Biochemist: The target is a MaoC-like domain-containing protein from Pseudomonadota: MSAPGISPAAPPDAFVGASLGTDVLHLSLQRLVMVAGANRDFAPAHSDSEAARQGGAPAAFADVIFVFALFERLLMQWSGPRGRITRMGPLKIKDFLICGQDVSSTGTIESVRSVPGPDGVPWGEVMAKITLSQPDGREPVSGSATILVPRARGADT

The starting minibinder is: MSKESKEILERHQKAFDKFMKEFEKELDKAKHLKDKDGKPYLQINMPIEGFLEFVDALDDVIEEFE

The two are predicted to dock like this:
């Protein structure tokens, strides 16, 4: 039941089992090349599909920093701008995140607890499982993250 | 290159340098492990210091040059 006047910045409902939603990004080679260059990661597999294939991947693939950035985007999209990511990891990177396809990120809340907030009122500490998948059915990355949200309703309601 | 594009790249460079100082420590700690099926994976954590500023700067680069 929605409250009248809820702004886009309203805190999300956080409870065990809730979804973080899904964020989808098309992983173009151009995007991989721009990110790898900006991050000074000159390993050829991040910009050259033939080099990636010689190393066992089917095409060019994302670097590790890009993987973390995808999860940051998911978490901030879910929490809104007042959310504060306090931990991202451990991540398990078990396969290549391949260009030329979409990548989907999502997560599920595993725990919520009340913690002292930076503004003197309680905040919700949300721990979530997070994953990346691609349309070819692979799940190249999984892991966990913790994010603080103001006035999140935890298990104590 | 426009002035705006140069400023976006400069901001990213500063945020990247600050972040990479801490991220290199996490790369040194990263573990190469095997799952229950014997398949290899990399286990790694993210240092939070400077991370949000760095990712914001990275997002600006992606948007400017996509």
């Amino acid at each position: 039941m929605s409250a009248p006047g809820i702004s886009p910045a309203a805190p999300p409902d956080a409870f065990v089992g809730a979804s973080l939603g899904t964020d989808v990004l098309h992983l173009s080679l151009q995007r991989l090349v721009m990110v790898a260059g900006a991050n000074r990661d000159f390993a050829p597999a991040h910009s050259d599909s033939e080099a990636a294939r010689q190393g066992g991947a089917p095409a060019a693939f994302a670097d590790v920093i890009f993987v973390f950035a995808l999860f940051e985007r998911l978490l901030m999209q879910w929490s809104g701008p007042r959310g504060r990511i306090t931990r991202m990891g451990p991540l398990k990177i078990k396969d290549f995140l391949i260009c030329g396809q979409d990548v989907s990120s999502t997560g599920t809340i595993e725990s919520v607890r009340s913690v002292p907030g930076p503004d003197g009122v309680p905040w919700g500490e949300v721990m979530a499982k997070i994953t990346l998948s691609q349309p070819d059915g692979r799940e190249p990355v999984s892991g966990s993250a913790t994010i603080l949200v103001p006035r999140a309703r935890g298990a104590d309601t | 290159m426009s002035k705006e594009s140069k400023e976006i790249l400069e901001r990213h460079q500063k945020a990247f340098d600050k972040f990479m100082k801490e991220f290199e420590k996490e790369l040194d700690k990263a573990k190469h492990l095997k799952d229950k099926d014997g398949k290899p994976y990399l286990q790694i954590n993210m240092p939070i210091e400077g991370f949000l500023e760095f990712v914001d700067a990275l997002d600006d680069v992606i948007e400017e040059f996509e």

Structural biologist: All structures and effects on binding here come from computed models of the complex, not from measurements.

Biochemist: What do the binder swaps p.Phe23Met, p.Pro40Asp and p.Tyr41Phe do together?

Structural biologist: On the target, Phe23 meets Ile65, Pro40 grazes Lys94, and Tyr41 rests against Lys92 and Lys94. With the swaps, predicted affinity is lower. No reliable binding arrangement emerges, so contacts cannot explain why.

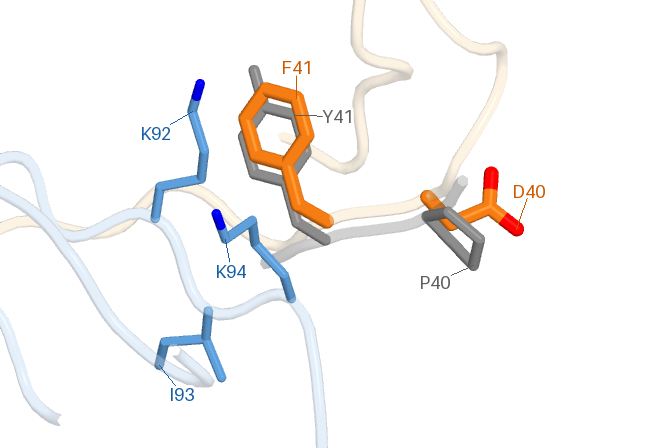
The swaps p.Tyr41Phe and p.Pro40Asp near target Lys92 and Lys94, with old side chains gray, new ones orange and target residues blue. Only one of the repeated predictions is pictured each time, with dashes for its possible hydrogen bonds; the description keeps to bonds found in a majority of the models.

Biochemist: And p.Phe23His, p.Leu42Asp and p.Val61Leu?

Structural biologist: Phe23 touches target Ile65, Leu42 packs against and pairs backbones with target Ile93, and Val61 brushes target Ala38. This design is far less likely to bind, by the model. Its placement is uncertain; a charge beside nonpolar Ile93 may be costly, but no swap is isolated.

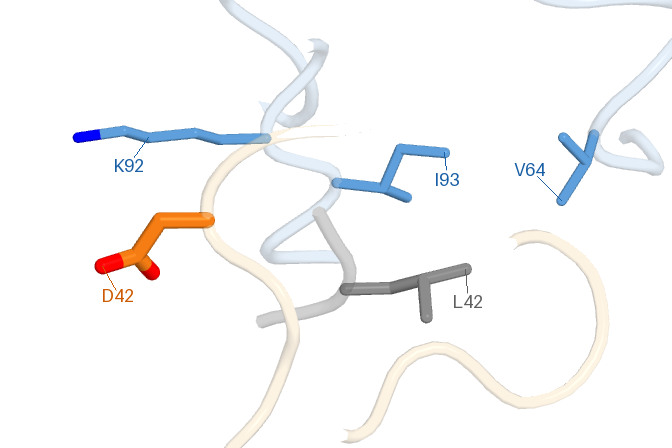
The swap p.Leu42Asp, overlaid on the earlier design's pose, near target Val64, Lys92 and Ile93.

Biochemist: What about p.Val55Ser?

Structural biologist: Val55, in the binder's second helix, lies against target Glu72. The modelled interface improves, making this the best design so far. Serine hydrogen-bonds to Glu72, whose carboxylate probably prefers a hydroxyl to a hydrocarbon neighbor.

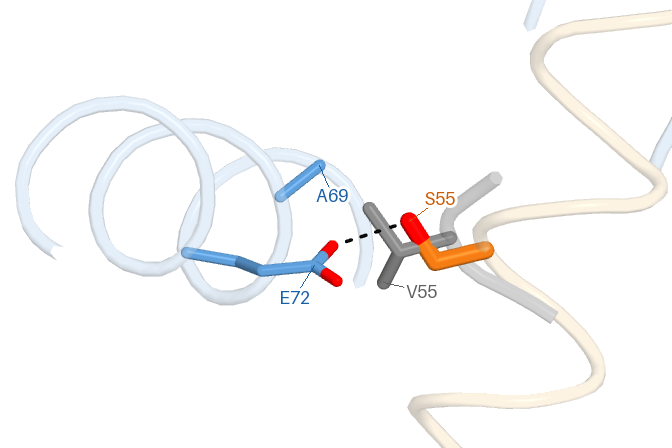
The swap p.Val55Ser beside target Ala69 and Glu72.

Biochemist: Building on that, p.Gln43Ala?

Structural biologist: Gln43, on the binder's strand, sits against target Pro90. Predicted affinity is much lower. Alanine only skims target Leu91, and other contacts rearrange. The longer side chain may help seat the strand.

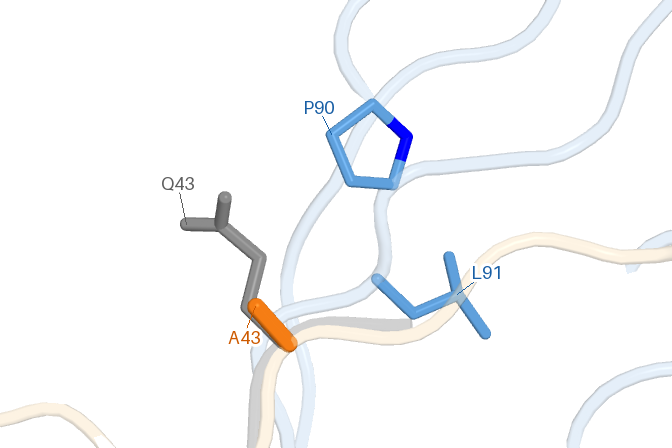
The swap p.Gln43Ala beside target Pro90 and Leu91.

Biochemist: How does p.Met46Tyr fare?

Structural biologist: Met46, in the binder's loop, touches target Phe68 and Met88, with a backbone hydrogen bond to the latter. The modelled interface deteriorates. Tyrosine keeps these contacts, reaches target Leu91 and hydrogen-bonds to the backbone of target Val64. Those gains don't explain the result; perhaps the large polar ring is awkward to bury.

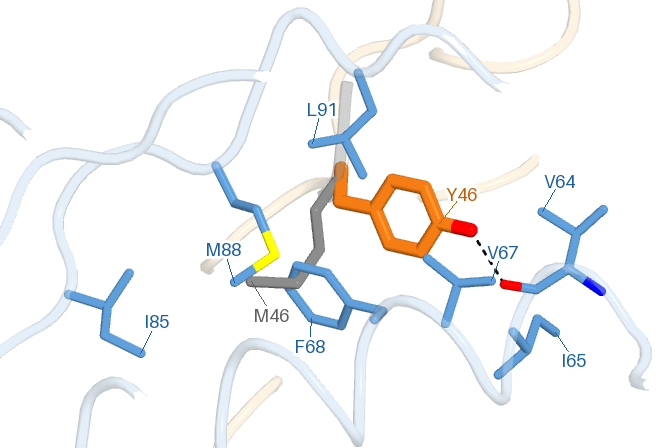
The swap p.Met46Tyr among target Val64, Phe68, Met88 and Leu91.

Biochemist: And p.Met46Val?

Structural biologist: It replaces the same methionine against target Phe68 and Met88. Predicted affinity is higher, and the swap stays. Valine preserves those contacts and adds target Leu91, while binder Ile48 trades target Thr86 for Met88. A compact nonpolar side chain seems to fit this greasy patch better.

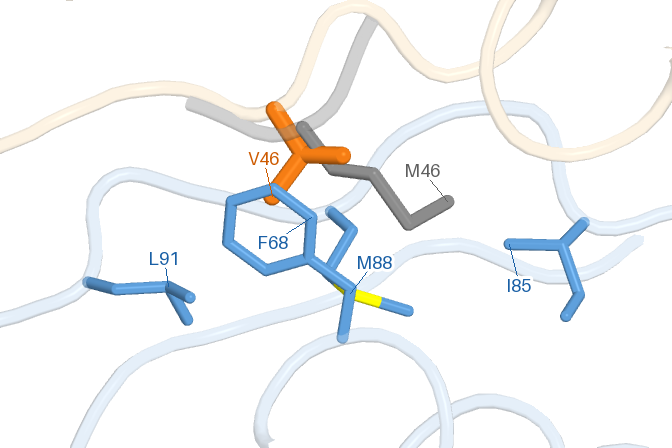
The swap p.Met46Val among target Phe68, Met88 and Leu91.

Biochemist: What of p.Phe16Gln, p.Val46Ile and p.Ser55Tyr?

Structural biologist: Phe16, in the first helix, leans on target Asn39 and Arg40; Val46 and Ser55 make the contacts just described. The modelled interface deteriorates sharply. Gln16 hydrogen-bonds to the same partners and Ile46 keeps valine's contacts, but Tyr55 presses on target Ala69 and Glu72 without serine's hydrogen bond. That loss may contribute, though the swaps cannot be separated.

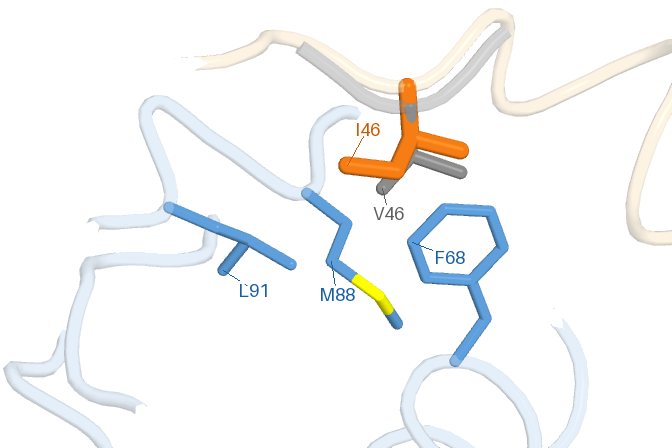
The swap p.Val46Ile among target Phe68, Met88 and Leu91.

Biochemist: What happens with p.Tyr41Asp, p.Phe51Ile and p.Phe54Arg?

Structural biologist: Tyr41 lies along target Lys92 and Lys94. In the second helix, Phe51 covers target Phe68, Ala69 and Glu72, while Phe54 grazes target Ala38, Asn39 and Ile65. Predicted affinity is far lower. Asp41 and Arg54 form salt bridges with target Lys92 and Glu72 respectively, but Ile51 retains only Glu72 and the binder shifts. The charge pairs apparently cannot replace the lost packing.

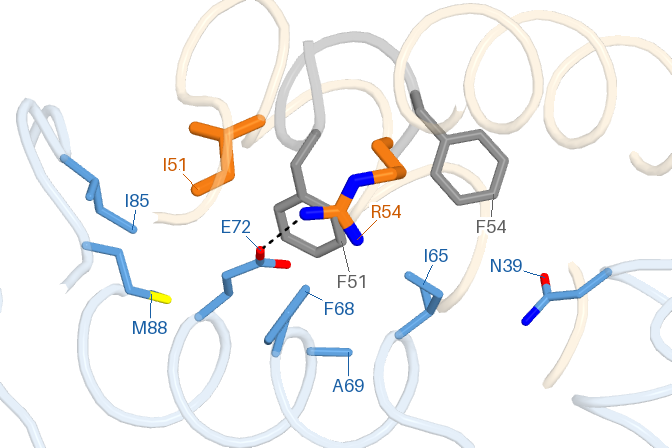
The swaps p.Phe51Ile and p.Phe54Arg near target Ile65, Phe68, Ala69 and Glu72.

Biochemist: And p.His12Tyr, p.Gln13Asp and p.Tyr41Ile?

Structural biologist: In the first helix, His12 brushes target Arg40 and Gln13 hydrogen-bonds to it; Tyr41 still meets the target lysines. By the model, this design is more likely to bind, so all three carry forward. Tyr12 hydrogen-bonds to target Arg40 and the Ala38 backbone, Asp13 forms a salt bridge with Arg40, and Ile41 keeps the lysine contacts. Complementing the arginine plausibly helps, though no swap earns sole credit.

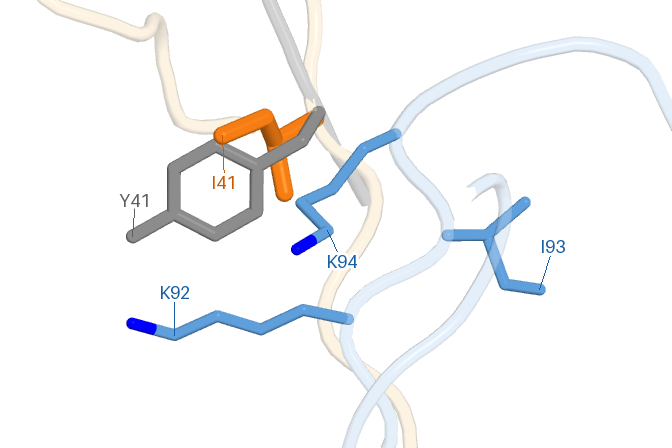
The swap p.Tyr41Ile beside target Lys92 and Lys94.

Biochemist: What does p.Phe16His do?

Structural biologist: Phe16 still rests on target Asn39 and Arg40. Predicted affinity is essentially unchanged, so phenylalanine stays. Histidine touches Arg40 and hydrogen-bonds to the Asn39 backbone, apparently an even trade at this polar site.

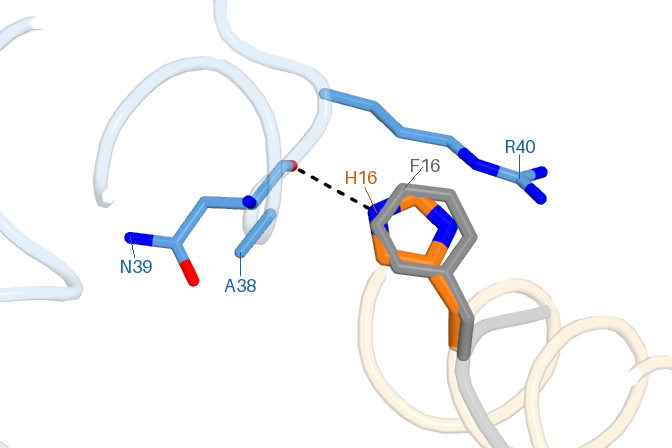
The swap p.Phe16His beside target Asn39 and Arg40.

Biochemist: And p.Phe23Tyr?

Structural biologist: Phe23, in the first helix, now contacts target Val64, Ile65 and Phe68. The modelled interface holds about level, and the swap is not kept. Tyrosine has the same partners, suggesting its hydroxyl adds little.

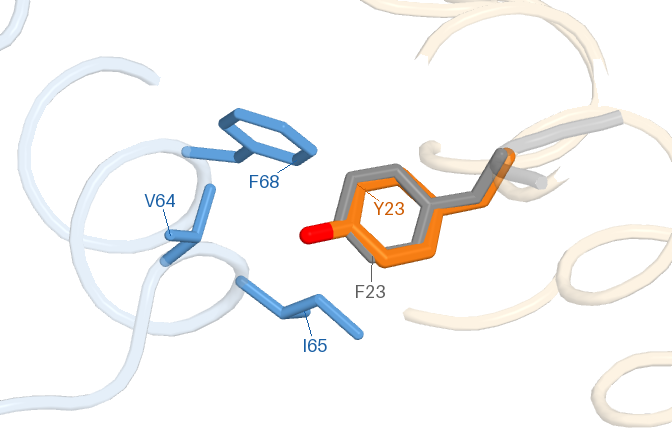
The swap p.Phe23Tyr against target Val64, Ile65 and Phe68.

Biochemist: How about p.Phe23Leu, p.Leu42Ser and p.Val46Ile?

Structural biologist: Phe23 covers that same patch, Leu42 pairs with target Ile93, and Val46 nestles against target Phe68, Met88 and Leu91. The model makes binding much less likely. Leu23 loses target Val64, while Ser42 and Ile46 keep their positions' contacts. Smaller side chains at 23 and 42 may bury less nonpolar surface, but Ile46 could also contribute.

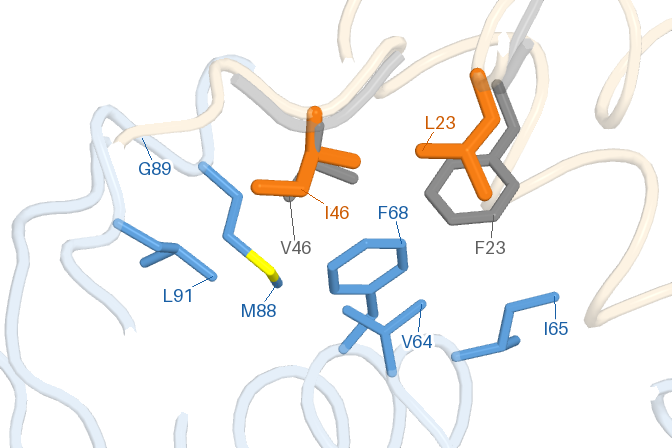
The swaps p.Val46Ile and p.Phe23Leu near target Val64, Phe68, Met88 and Leu91.

Biochemist: What about p.Ile44Glu?

Structural biologist: Ile44, on the strand, pairs backbones with target Leu91. The modelled interface deteriorates greatly. Glutamate keeps that bond and touches target Ile93, but binder Ile41 leaves the target lysines and binder Lys39 loses its salt bridge to target Asp95. A charge among nonpolar residues probably unsettles the strand.

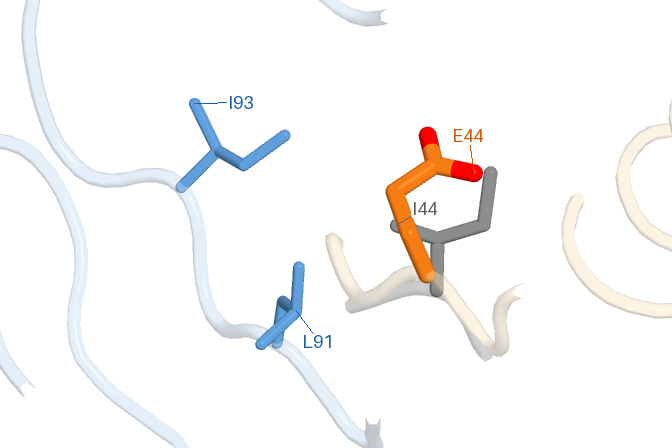
The swap p.Ile44Glu beside target Leu91 and Ile93.

Biochemist: And p.Phe16Ala, p.Ile44Leu and p.Ile62Phe?

Structural biologist: Phe16 meets target Asn39 and Arg40, Ile44 pairs with target Leu91, and Ile62, in the second helix, has no consistent partner. Predicted affinity is higher, giving a new best design so far. Leu44 adds packing with target Ile93, and Phe62 reaches target Met34. Ala16 still touches target Arg40, which releases binder Tyr12 but gains contact with binder Met20 and a salt bridge to binder Asp17. Extra nonpolar packing or more room around the arginine could explain it.

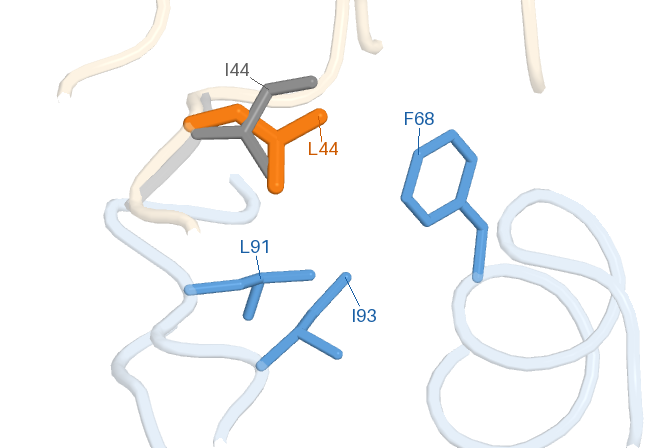
The swap p.Ile44Leu near target Phe68, Leu91 and Ile93.

Biochemist: What does p.Met20Ile do?

Structural biologist: Met20, in the first helix, spans target Asn39, Arg40 and Ile65. The design is about as likely to bind, by the model, and methionine stays. Isoleucine only grazes those residues, so close packing here seems dispensable.

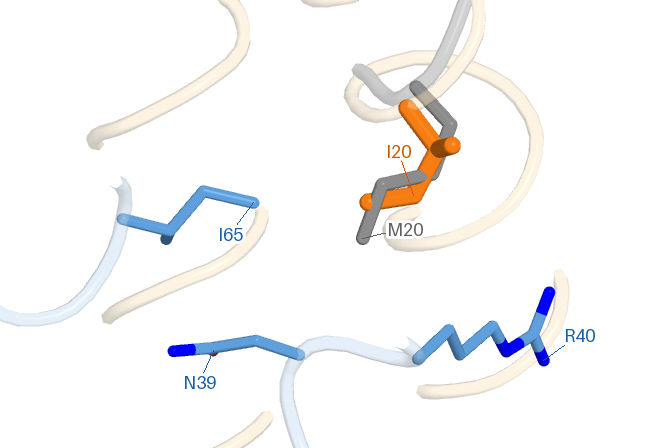
The swap p.Met20Ile near target Asn39, Arg40 and Ile65.

Biochemist: And p.Phe51Leu?

Structural biologist: Phe51 lies across target Ile65, Phe68, Ala69 and Glu72. Predicted affinity is lower. Leucine gains target Met88 but otherwise keeps only Phe68, suggesting the broad ring covers this helix better.

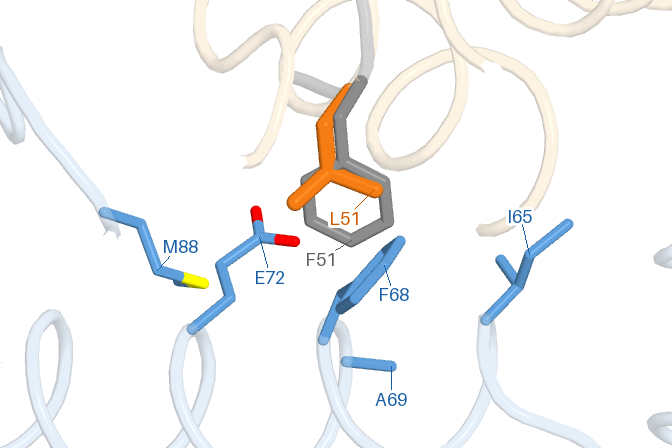
The swap p.Phe51Leu near target Ile65, Phe68, Glu72 and Met88.

Biochemist: Which design is best overall?

Structural biologist: The one carrying p.His12Tyr, p.Gln13Asp, p.Phe16Ala, p.Tyr41Ile, p.Ile44Leu, p.Met46Val, p.Val55Ser and p.Ile62Phe. Its interface is confidently modelled, and its predicted affinity is far higher than at the start: MSKESKEILERYDKAADKFMKEFEKELDKAKHLKDKDGKPILQLNVPIEGFLEFSDALDDVFEEFE

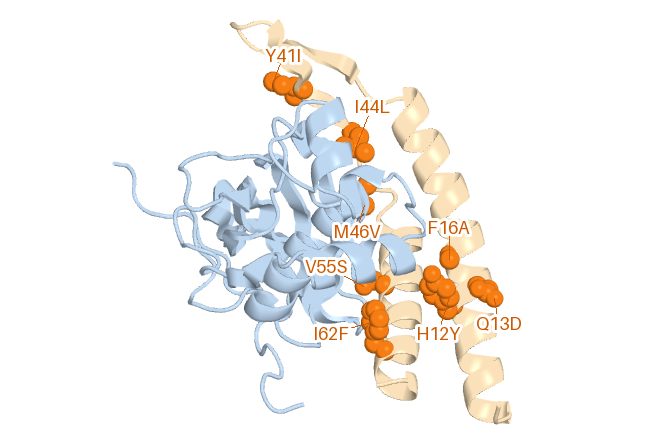
The whole complex, with the target pale blue, the binder pale orange and side chains changed from the start as orange spheres.

Biochemist: What does this target want from a binder?

Structural biologist: The predictions favor backbone pairing from binder positions 42, 44 and 46 to target Ile93, Leu91 and Met88, with leucines at 42 and 44, glutamine at 43 and compact valine at 46. They favor aromatic rings at binder 23 and 51 over target Ile65 and Phe68, and a small hydrogen-bond donor at 55 facing target Glu72. Acidic residues at binder 13 and 17 appear to suit target Arg40, though that evidence comes from combined swaps.

They argue against alanine at 43, tyrosine at 46, leucine at 51, and negative charge at 44 or possibly 42. Added hydrogen bonds or salt bridges need not raise predicted affinity, particularly when nonpolar packing is lost.